# Fitting a minibinder to a Mesorhizobium DUF6946 protein

A surface that mixes hydrophobic side chains, charged groups and exposed backbone poses a chemical problem: a binder must cover the greasy parts while compensating the polar groups it takes away from water. Such a site occurs on this target, a DUF6946 domain-containing protein from Mesorhizobium.

Target sequence, possibly a single domain: MFDGSAELLLALPEHRVPLDGGNRDSQNDVFALIRFGEQTCAATIEGKVSEAFGPTVGEWYAEPSQGKRERMRQLCGLLGFDDVPPFHIRYQLVHRTASALIEAQRFKTDEAAMIVHSFSPAQMWFEDFATFASLFGAEVKPDKSSTVILKSGQRLRLGWATGNRDFLKC

Starting minibinder, 81 residues: QDFSNLTEEDFEAIKAAARAFAEAGDEAGFLEALIYYVAESNLFDLRRALEGKPPILDERFLGLEYRVALTPENFDLLRRR

Co-folded model of the target and the binder:
């Protein structure tokens, strides 16, 4: 996805992005600023070994508190959703994509990206990611990203990257 | 449900690999190793939480930030936006 033609400008493990509706920040496995040619990207990256994504929107947003309603309003505004996303959508994908959009505004990058970097040979849980991407009209495939323009005008890249552990040689 | 099977020795090896990649200027290798380290660290801390233990995440990430000194060209690209 971001290969040898890309330049890594910044990588932060466990990067937190404040959101509306409470004290809990959006925690992202890795946040990266990447230069690709004359373009820049703010990417939130979720590393997956074999675990499922977290709760669905339906589970997370069940009988929501005022704080959760405020947070969902912010998330929907950022992502361009008119209403709460379908209840089967994984909440983690929603808030981590919103985090990339917030950071793209803060760092003034040309695009935001939410990337799942999977170390699962079977690409477990890819369908949850593909379903999320379909909300934007984006079609994704392993190692193929899709770029869309949101209602805000921000450019969003969604991608699923296959990782490997060959570097360990253990 | 899913937990890390990595030992402390395994985590140190991943950190060493990430640092070696950074020193060699292999940015893709560094990012790969960092992402894996964080992913397994989160699974490790999940097990600790189920055992009633505090996480040790902050100590594991000390010194793993990657920051390339911004060249004038790269700085200008970011600032122009």
């Amino acid at each position: 996805m971001f290969d040898g033609s890309a330049e890594l400008l910044l990588a932060l493990p466990e990067h937190r992005v404040p959101l509306d509706g409470g004290n809990r920040d959006s925690q992202n496995d890795v946040f990266a600023l990447i230069r690709f040619g004359e373009q820049t990207c703010a990417a939130t990256i979720e590393g997956k070994v074999s675990e499922a994504f977290g709760p669905t929107v339906g589970e997370w947003y069940a009988e929501p508190s005022q704080g959760k309603r405020e947070r969902m309003r912010q998330l929907c505004g950022l992502l361009g959703f008119d209403d709460v996303p379908p209840f089967h959508i994984r909440y983690q994908l929603v808030h981590r994509t919103a985090s990339a959009l917030i950071e793209a505004q803060r760092f003034k990058t040309d695009e935001a990206a939410m990337i799942v970097h999977s170390f699962s040979p079977a690409q477990m849980w890819f369908e949850d990611f593909a379903t999320f991407a379909s909300l934007f009209g984006a079609e994704v495939k392993p190692d193929k990203s899709s770029t869309v323009i949101l209602k805000s005008g921000q450019r969003l890249r969604l991608g699923w990257a296959t990782g490997n552990r060959d570097f360990l040689k253990c | 449900q899913d937990f890390s099977n990595l030992t402390e020795e395994d985590f140190e090896a991943i950190k060493a690999a990430a640092r070696a990649f950074a020193e060699a200027g292999d940015e893709a290798g560094f990012l790969e190793a960092l992402i894996y380290y964080v992913a397994e660290s989160n699974l490790f801390d999940l097990r600790r939480a189920l055992e009633g233990k505090p996480p040790i995440l902050d100590e594991r990430f000390l010194g793993l930030e990657y920051r390339v000194a911004l060249t004038p060209e790269n700085f200008d690209l970011l600032r122009r936006r």

All structures here come from a model, and effects on binding are predicted by scoring them rather than measured.

The binder lays helix 2 across the target's strands, with helices 1, 3 and 4 and a loop also making contact. Each mutant is built on, and compared with, the best design so far, called the template.

## R81L

The binder's last residue, R81, rests against target K108 and forms a salt bridge with target D110. What happens when leucine takes its place?

Predicted affinity increases, and the mutant becomes the template. L81 settles against target L10 and F107, and binder L77 and R80 also reach that phenylalanine. Covering this hydrophobic patch is probably worth more than the salt bridge.

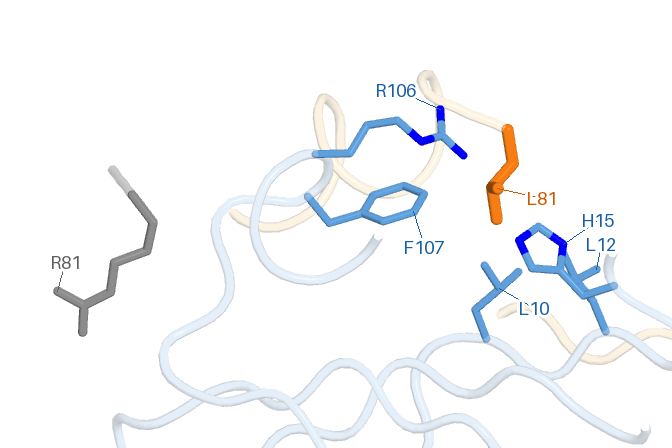
R81L near target L10, R106 and F107 (blue), with the old binder laid onto the new pose, the old side chain gray and the new one orange. Only one of the repeated predictions is pictured each time, with dashes for its possible hydrogen bonds; the description keeps to bonds found in a majority of the models.

## F30Y/F61T

Binder F30 in helix 2 grazes target L8 and A11, while binder F61 in helix 3 lies against target P13 and E14. How does a hydroxyl at each position fare?

The pair is expected to enhance affinity and is kept. Y30 remains a marginal contact. T61 still touches target P13 and hydrogen-bonds to target E14, which loses its bond to binder N42. A small polar residue may suit that carboxylate better than a ring does, though neither substitution is tested alone.

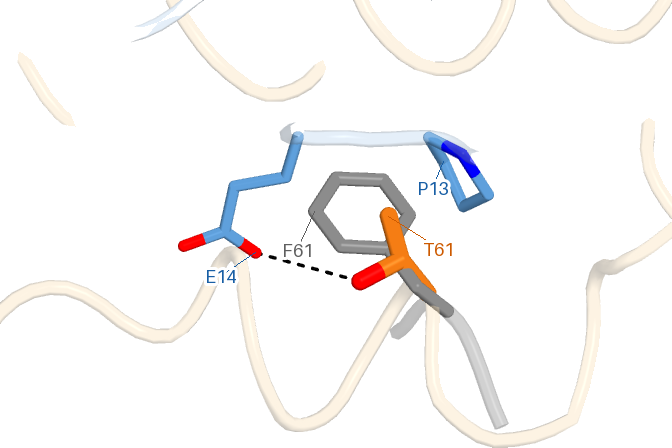
F61T beside target P13 and E14.

## V38S/E65L

In helix 2, binder V38 meets target P13 and D29, and in the loop, binder E65 touches target L12. What follows if the first turns polar and the second hydrophobic?

Predicted affinity decreases sharply, so the template stays. The pose shifts, S38 hydrogen-bonds to target E14 and the backbone of target D29, and L65 only brushes target P13. The new bonds may not repay the lost packing, but either substitution could be responsible.

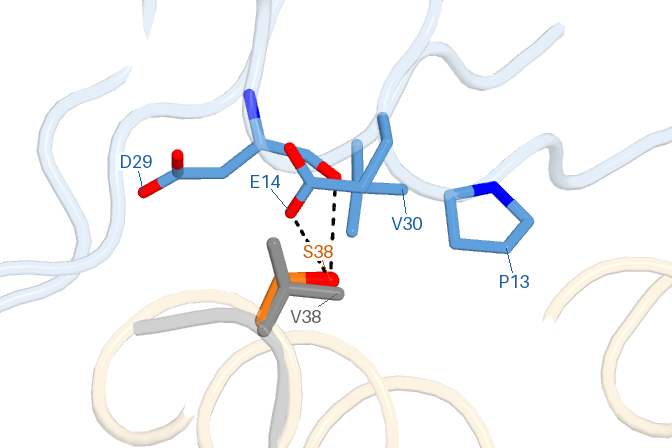
V38S among target P13, E14, D29 and V30.

## I14L/V68T

Binder I14 in helix 1 touches target L168. Binder V68, in the loop, sits against target L9 and pairs with it backbone to backbone. Do replacements of similar size matter?

This mutant is superior by the score and becomes the template. T68 preserves the valine's contacts, while L14 has no consistent partner in this model. Threonine's branched shape suits an extended backbone, but the contacts do not clearly explain the gain.

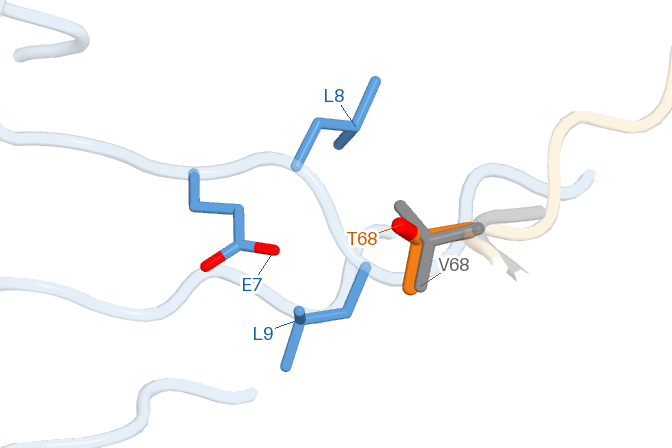
V68T alongside target E7, L8 and L9.

## L31Y

Binder L31, in helix 2, rests on target I45. What does tyrosine do here?

It is expected to reduce affinity greatly and is dropped. The model finds no reliable placement for the binder. The likely cause is a rigid, polar-tipped ring that is too large for the space leucine occupies.

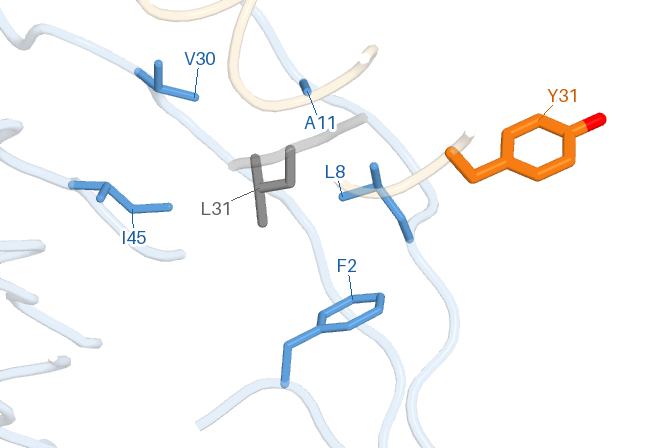
L31Y laid onto the earlier pose, near target F2, L8, V30 and I45.

## Y36R/L81R

Binder Y36 in helix 2 contacts target F119 and L168, and the binder's terminal L81 covers target L10 and F107. How does arginine serve at both positions?

The mutant is far inferior by the score, and neither substitution is kept. Its docking is too uncertain to assign contacts. Both changes bring charge to hydrophobic surfaces, a plausible cost. L81R also undoes an earlier gain, so the share due to Y36R is unknown.

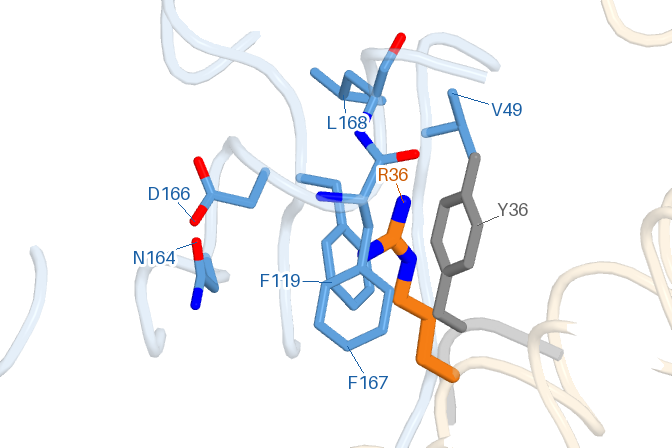
Y36R laid onto the earlier pose, near target F119, F167 and L168.

## I35T

From the middle of helix 2, binder I35 reaches target V30, I45, H117 and F119. What is the effect of threonine, another branched residue?

A large decrease in predicted affinity leaves the template unchanged. No dependable bound arrangement emerges. Threonine probably underfills this largely hydrophobic pocket and buries a hydroxyl without a good partner.

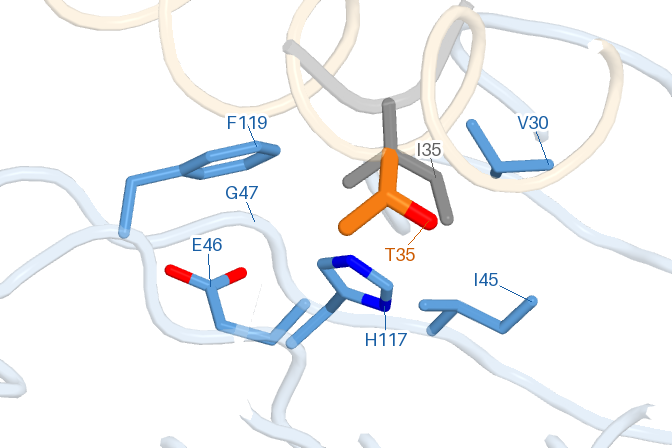
I35T laid onto the earlier pose, among target V30, I45, H117 and F119.

## E27R/L78S

Binder E27 in helix 2 touches target F2 and L8 and hydrogen-bonds to the latter's backbone. Binder L78 in helix 4 skims target L9 and L33. What comes of reversing the charge of one and making the other small and polar?

Together they are expected to reduce affinity strongly, and both are discarded. R27 still touches target L8 but lacks the backbone bond, and S78 makes no lasting contact. Arginine's side chain cannot replace glutamate as a hydrogen-bond acceptor, which may explain part of the loss.

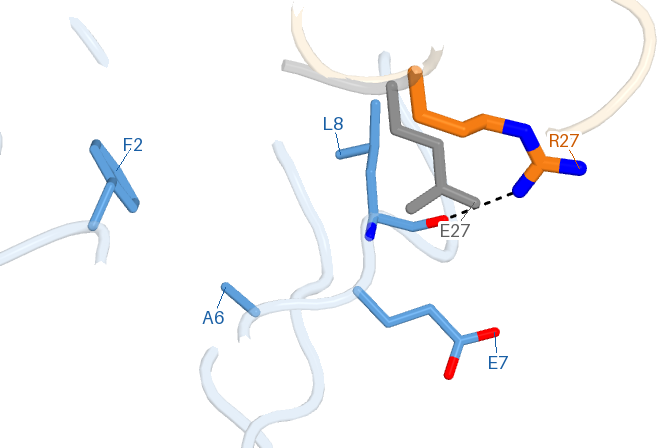
E27R near target F2, A6, E7 and L8.

## E73Q/L77I

In helix 4, the backbone of binder E73 hydrogen-bonds to target R35, and binder L77 lies on target L33, T40 and F107. How do a neutral amide and a leucine isomer compare?

Predicted affinity increases, and both enter the template. Q73 leans on target R35, which now hydrogen-bonds to binder N74. I77 keeps the leucine's partners and adds target L9. The helix seems to seat better, although the credit cannot be divided.

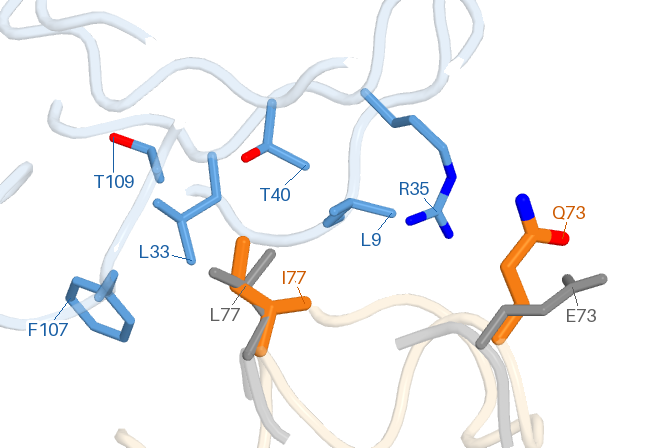
L77I and E73Q with target L9, L33, R35, T40 and F107.

## F21L/R67L

Binder F21 in helix 1 meets target F167, and binder R67 in the loop lies along target L10. What does leucine offer these hydrophobic partners?

By the score the mutant is inferior, so the template stands. L21 hardly reaches target F167, and L67 only grazes target L9 and L10. Leucine may lack the reach of either original side chain.

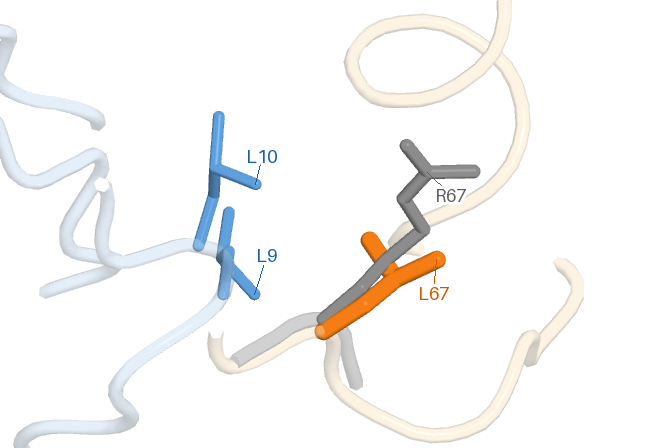
R67L beside target L9 and L10.

## N74E

Binder N74 in helix 4 hydrogen-bonds to target R35. What if a negative charge faces that arginine?

Predicted affinity decreases, and asparagine stays. E74 forms no salt bridge or other stable contact, and binder I77 loses target L9, L33 and T40. The longer side chain apparently unsettles the local fit despite its complementary charge.

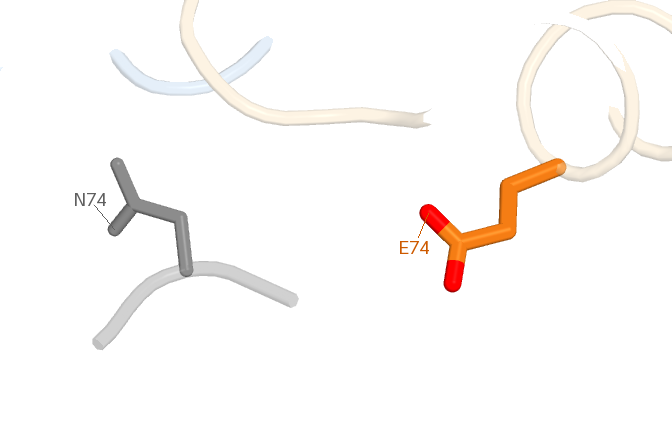
N74E with the old binder laid onto the new pose and no target residue close enough to draw.

## V38S/L43R

Along helix 2, binder V38 now touches target D29, and binder L43 touches target V49 and E51. How does serine at 38 fare when paired with arginine at 43?

The combination is expected to reduce affinity and is set aside. S38 again bonds to target E14 and the backbone of target D29, while R43 keeps the leucine's contacts and adds a salt bridge to target E51. Stripping water from these groups may cost more than the bonds return. Both V38S mutants lose ground, but neither isolates that substitution.

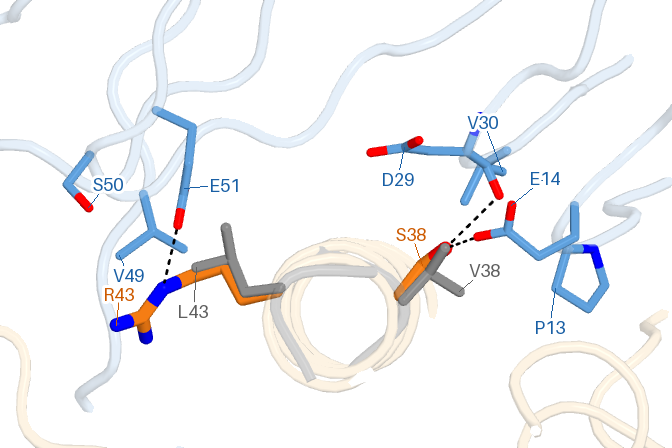
V38S and L43R with target E14, D29, V49 and E51.

## L57R/I77L

Binder L57 in helix 3 rests against target E14, and binder I77 in helix 4 covers target L9, L33, T40 and F107. What results from arginine near the glutamate and a return to leucine at 77?

The result is inferior by the score and is not carried forward. R57 finds no steady partner, L77 lacks the contact with target L9, and binder D58 loses its salt bridge to target R16. Either substitution could contribute.

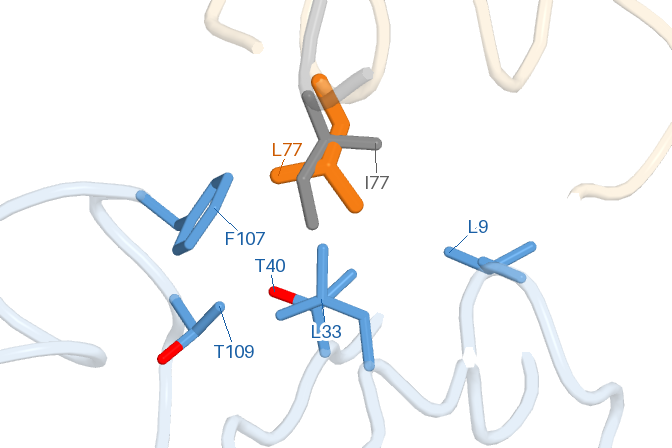
I77L among target L9, L33, T40 and F107.

## T68H

In the loop, binder T68 touches target L9 and shares a backbone hydrogen bond with it. How does histidine behave on this strand edge?

Predicted affinity decreases, so threonine remains. H68 keeps those contacts and adds a hydrogen bond to target E7. However, binder Y66, N74 and R80 lose their links to target L9, R35 and R106, respectively, suggesting that the ring displaces its surroundings.

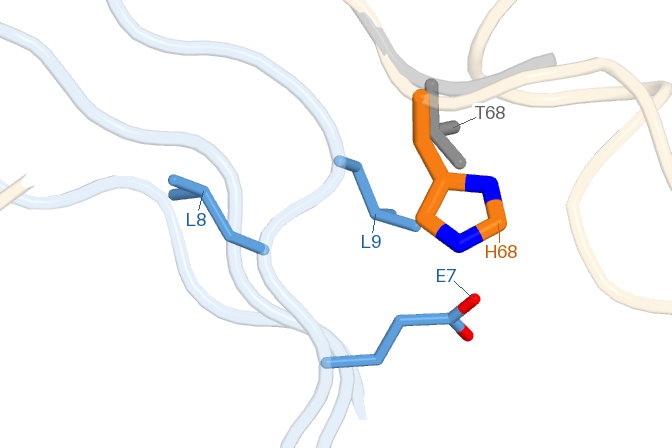
T68H alongside target E7, L8 and L9.

## D2H/A28L

Near the binder's N terminus, D2 hydrogen-bonds to target S50 and the backbone of target E51. Binder A28 in helix 2 touches target F2. What do larger side chains change?

They are expected to reduce affinity, and the template is retained. H2 merely brushes target E51, L28 gains no new partner, and binder Y36 loses its bond to target R165. Losing the aspartate's hydrogen bonds is a plausible cause, though added bulk at 28 may also matter.

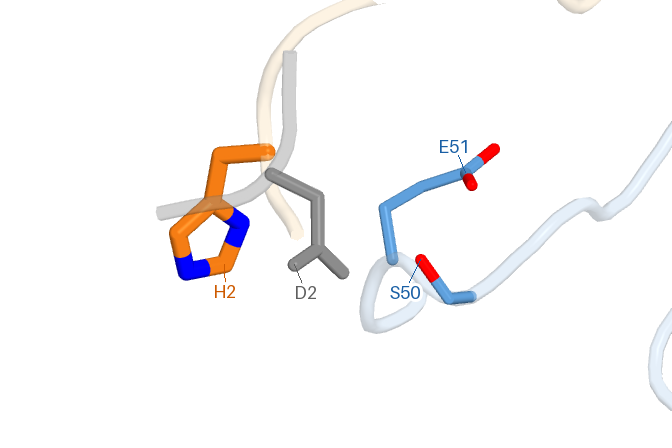
D2H beside target S50 and E51.

## The resulting design

The best design is the template established by E73Q/L77I. It carries I14L/F30Y/F61T/V68T/E73Q/L77I/R81L, is far superior to the start by the score, and has a confidently predicted interface.

Final sequence: QDFSNLTEEDFEALKAAARAFAEAGDEAGYLEALIYYVAESNLFDLRRALEGKPPILDERTLGLEYRTALTPQNFDILRRL

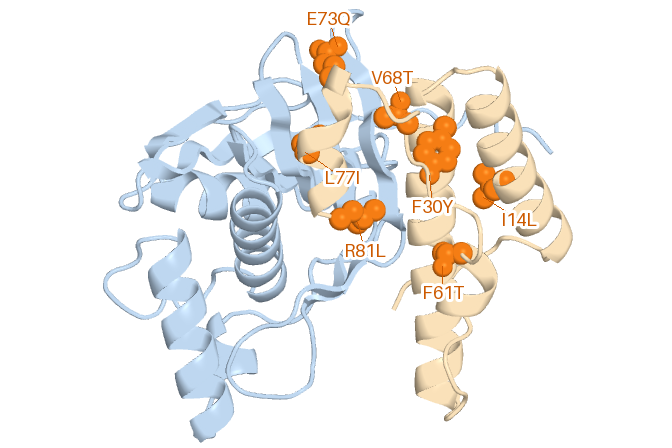
The whole final complex, with the target pale blue, the binder pale orange and side chains that differ from the start as orange spheres.

## What this target wants from a binder

The predictions favor a closely fitted aliphatic core on helix 2, with binder L31 against target I45 and binder I35 among target V30, I45, H117 and F119. They also favor a hydrophobic residue at binder position 81, over target L10 and F107. Nearby, compact polar side chains do well: binder N74 facing target R35, and binder T68 where the loop pairs with the target's strand.

Evidence from paired substitutions is less certain. In the binder, it supports aromatic residues at 21 and 36, acidic hydrogen-bond acceptors at 2 and 27, valine at 38, threonine at 61 and isoleucine at 77.

The predictions disfavor a bulky ring or a small polar residue in the aliphatic core, charge on the hydrophobic patches, and new hydrogen bonds gained at the expense of existing packing. An opposite charge placed near a charged target residue is not enough to raise predicted affinity.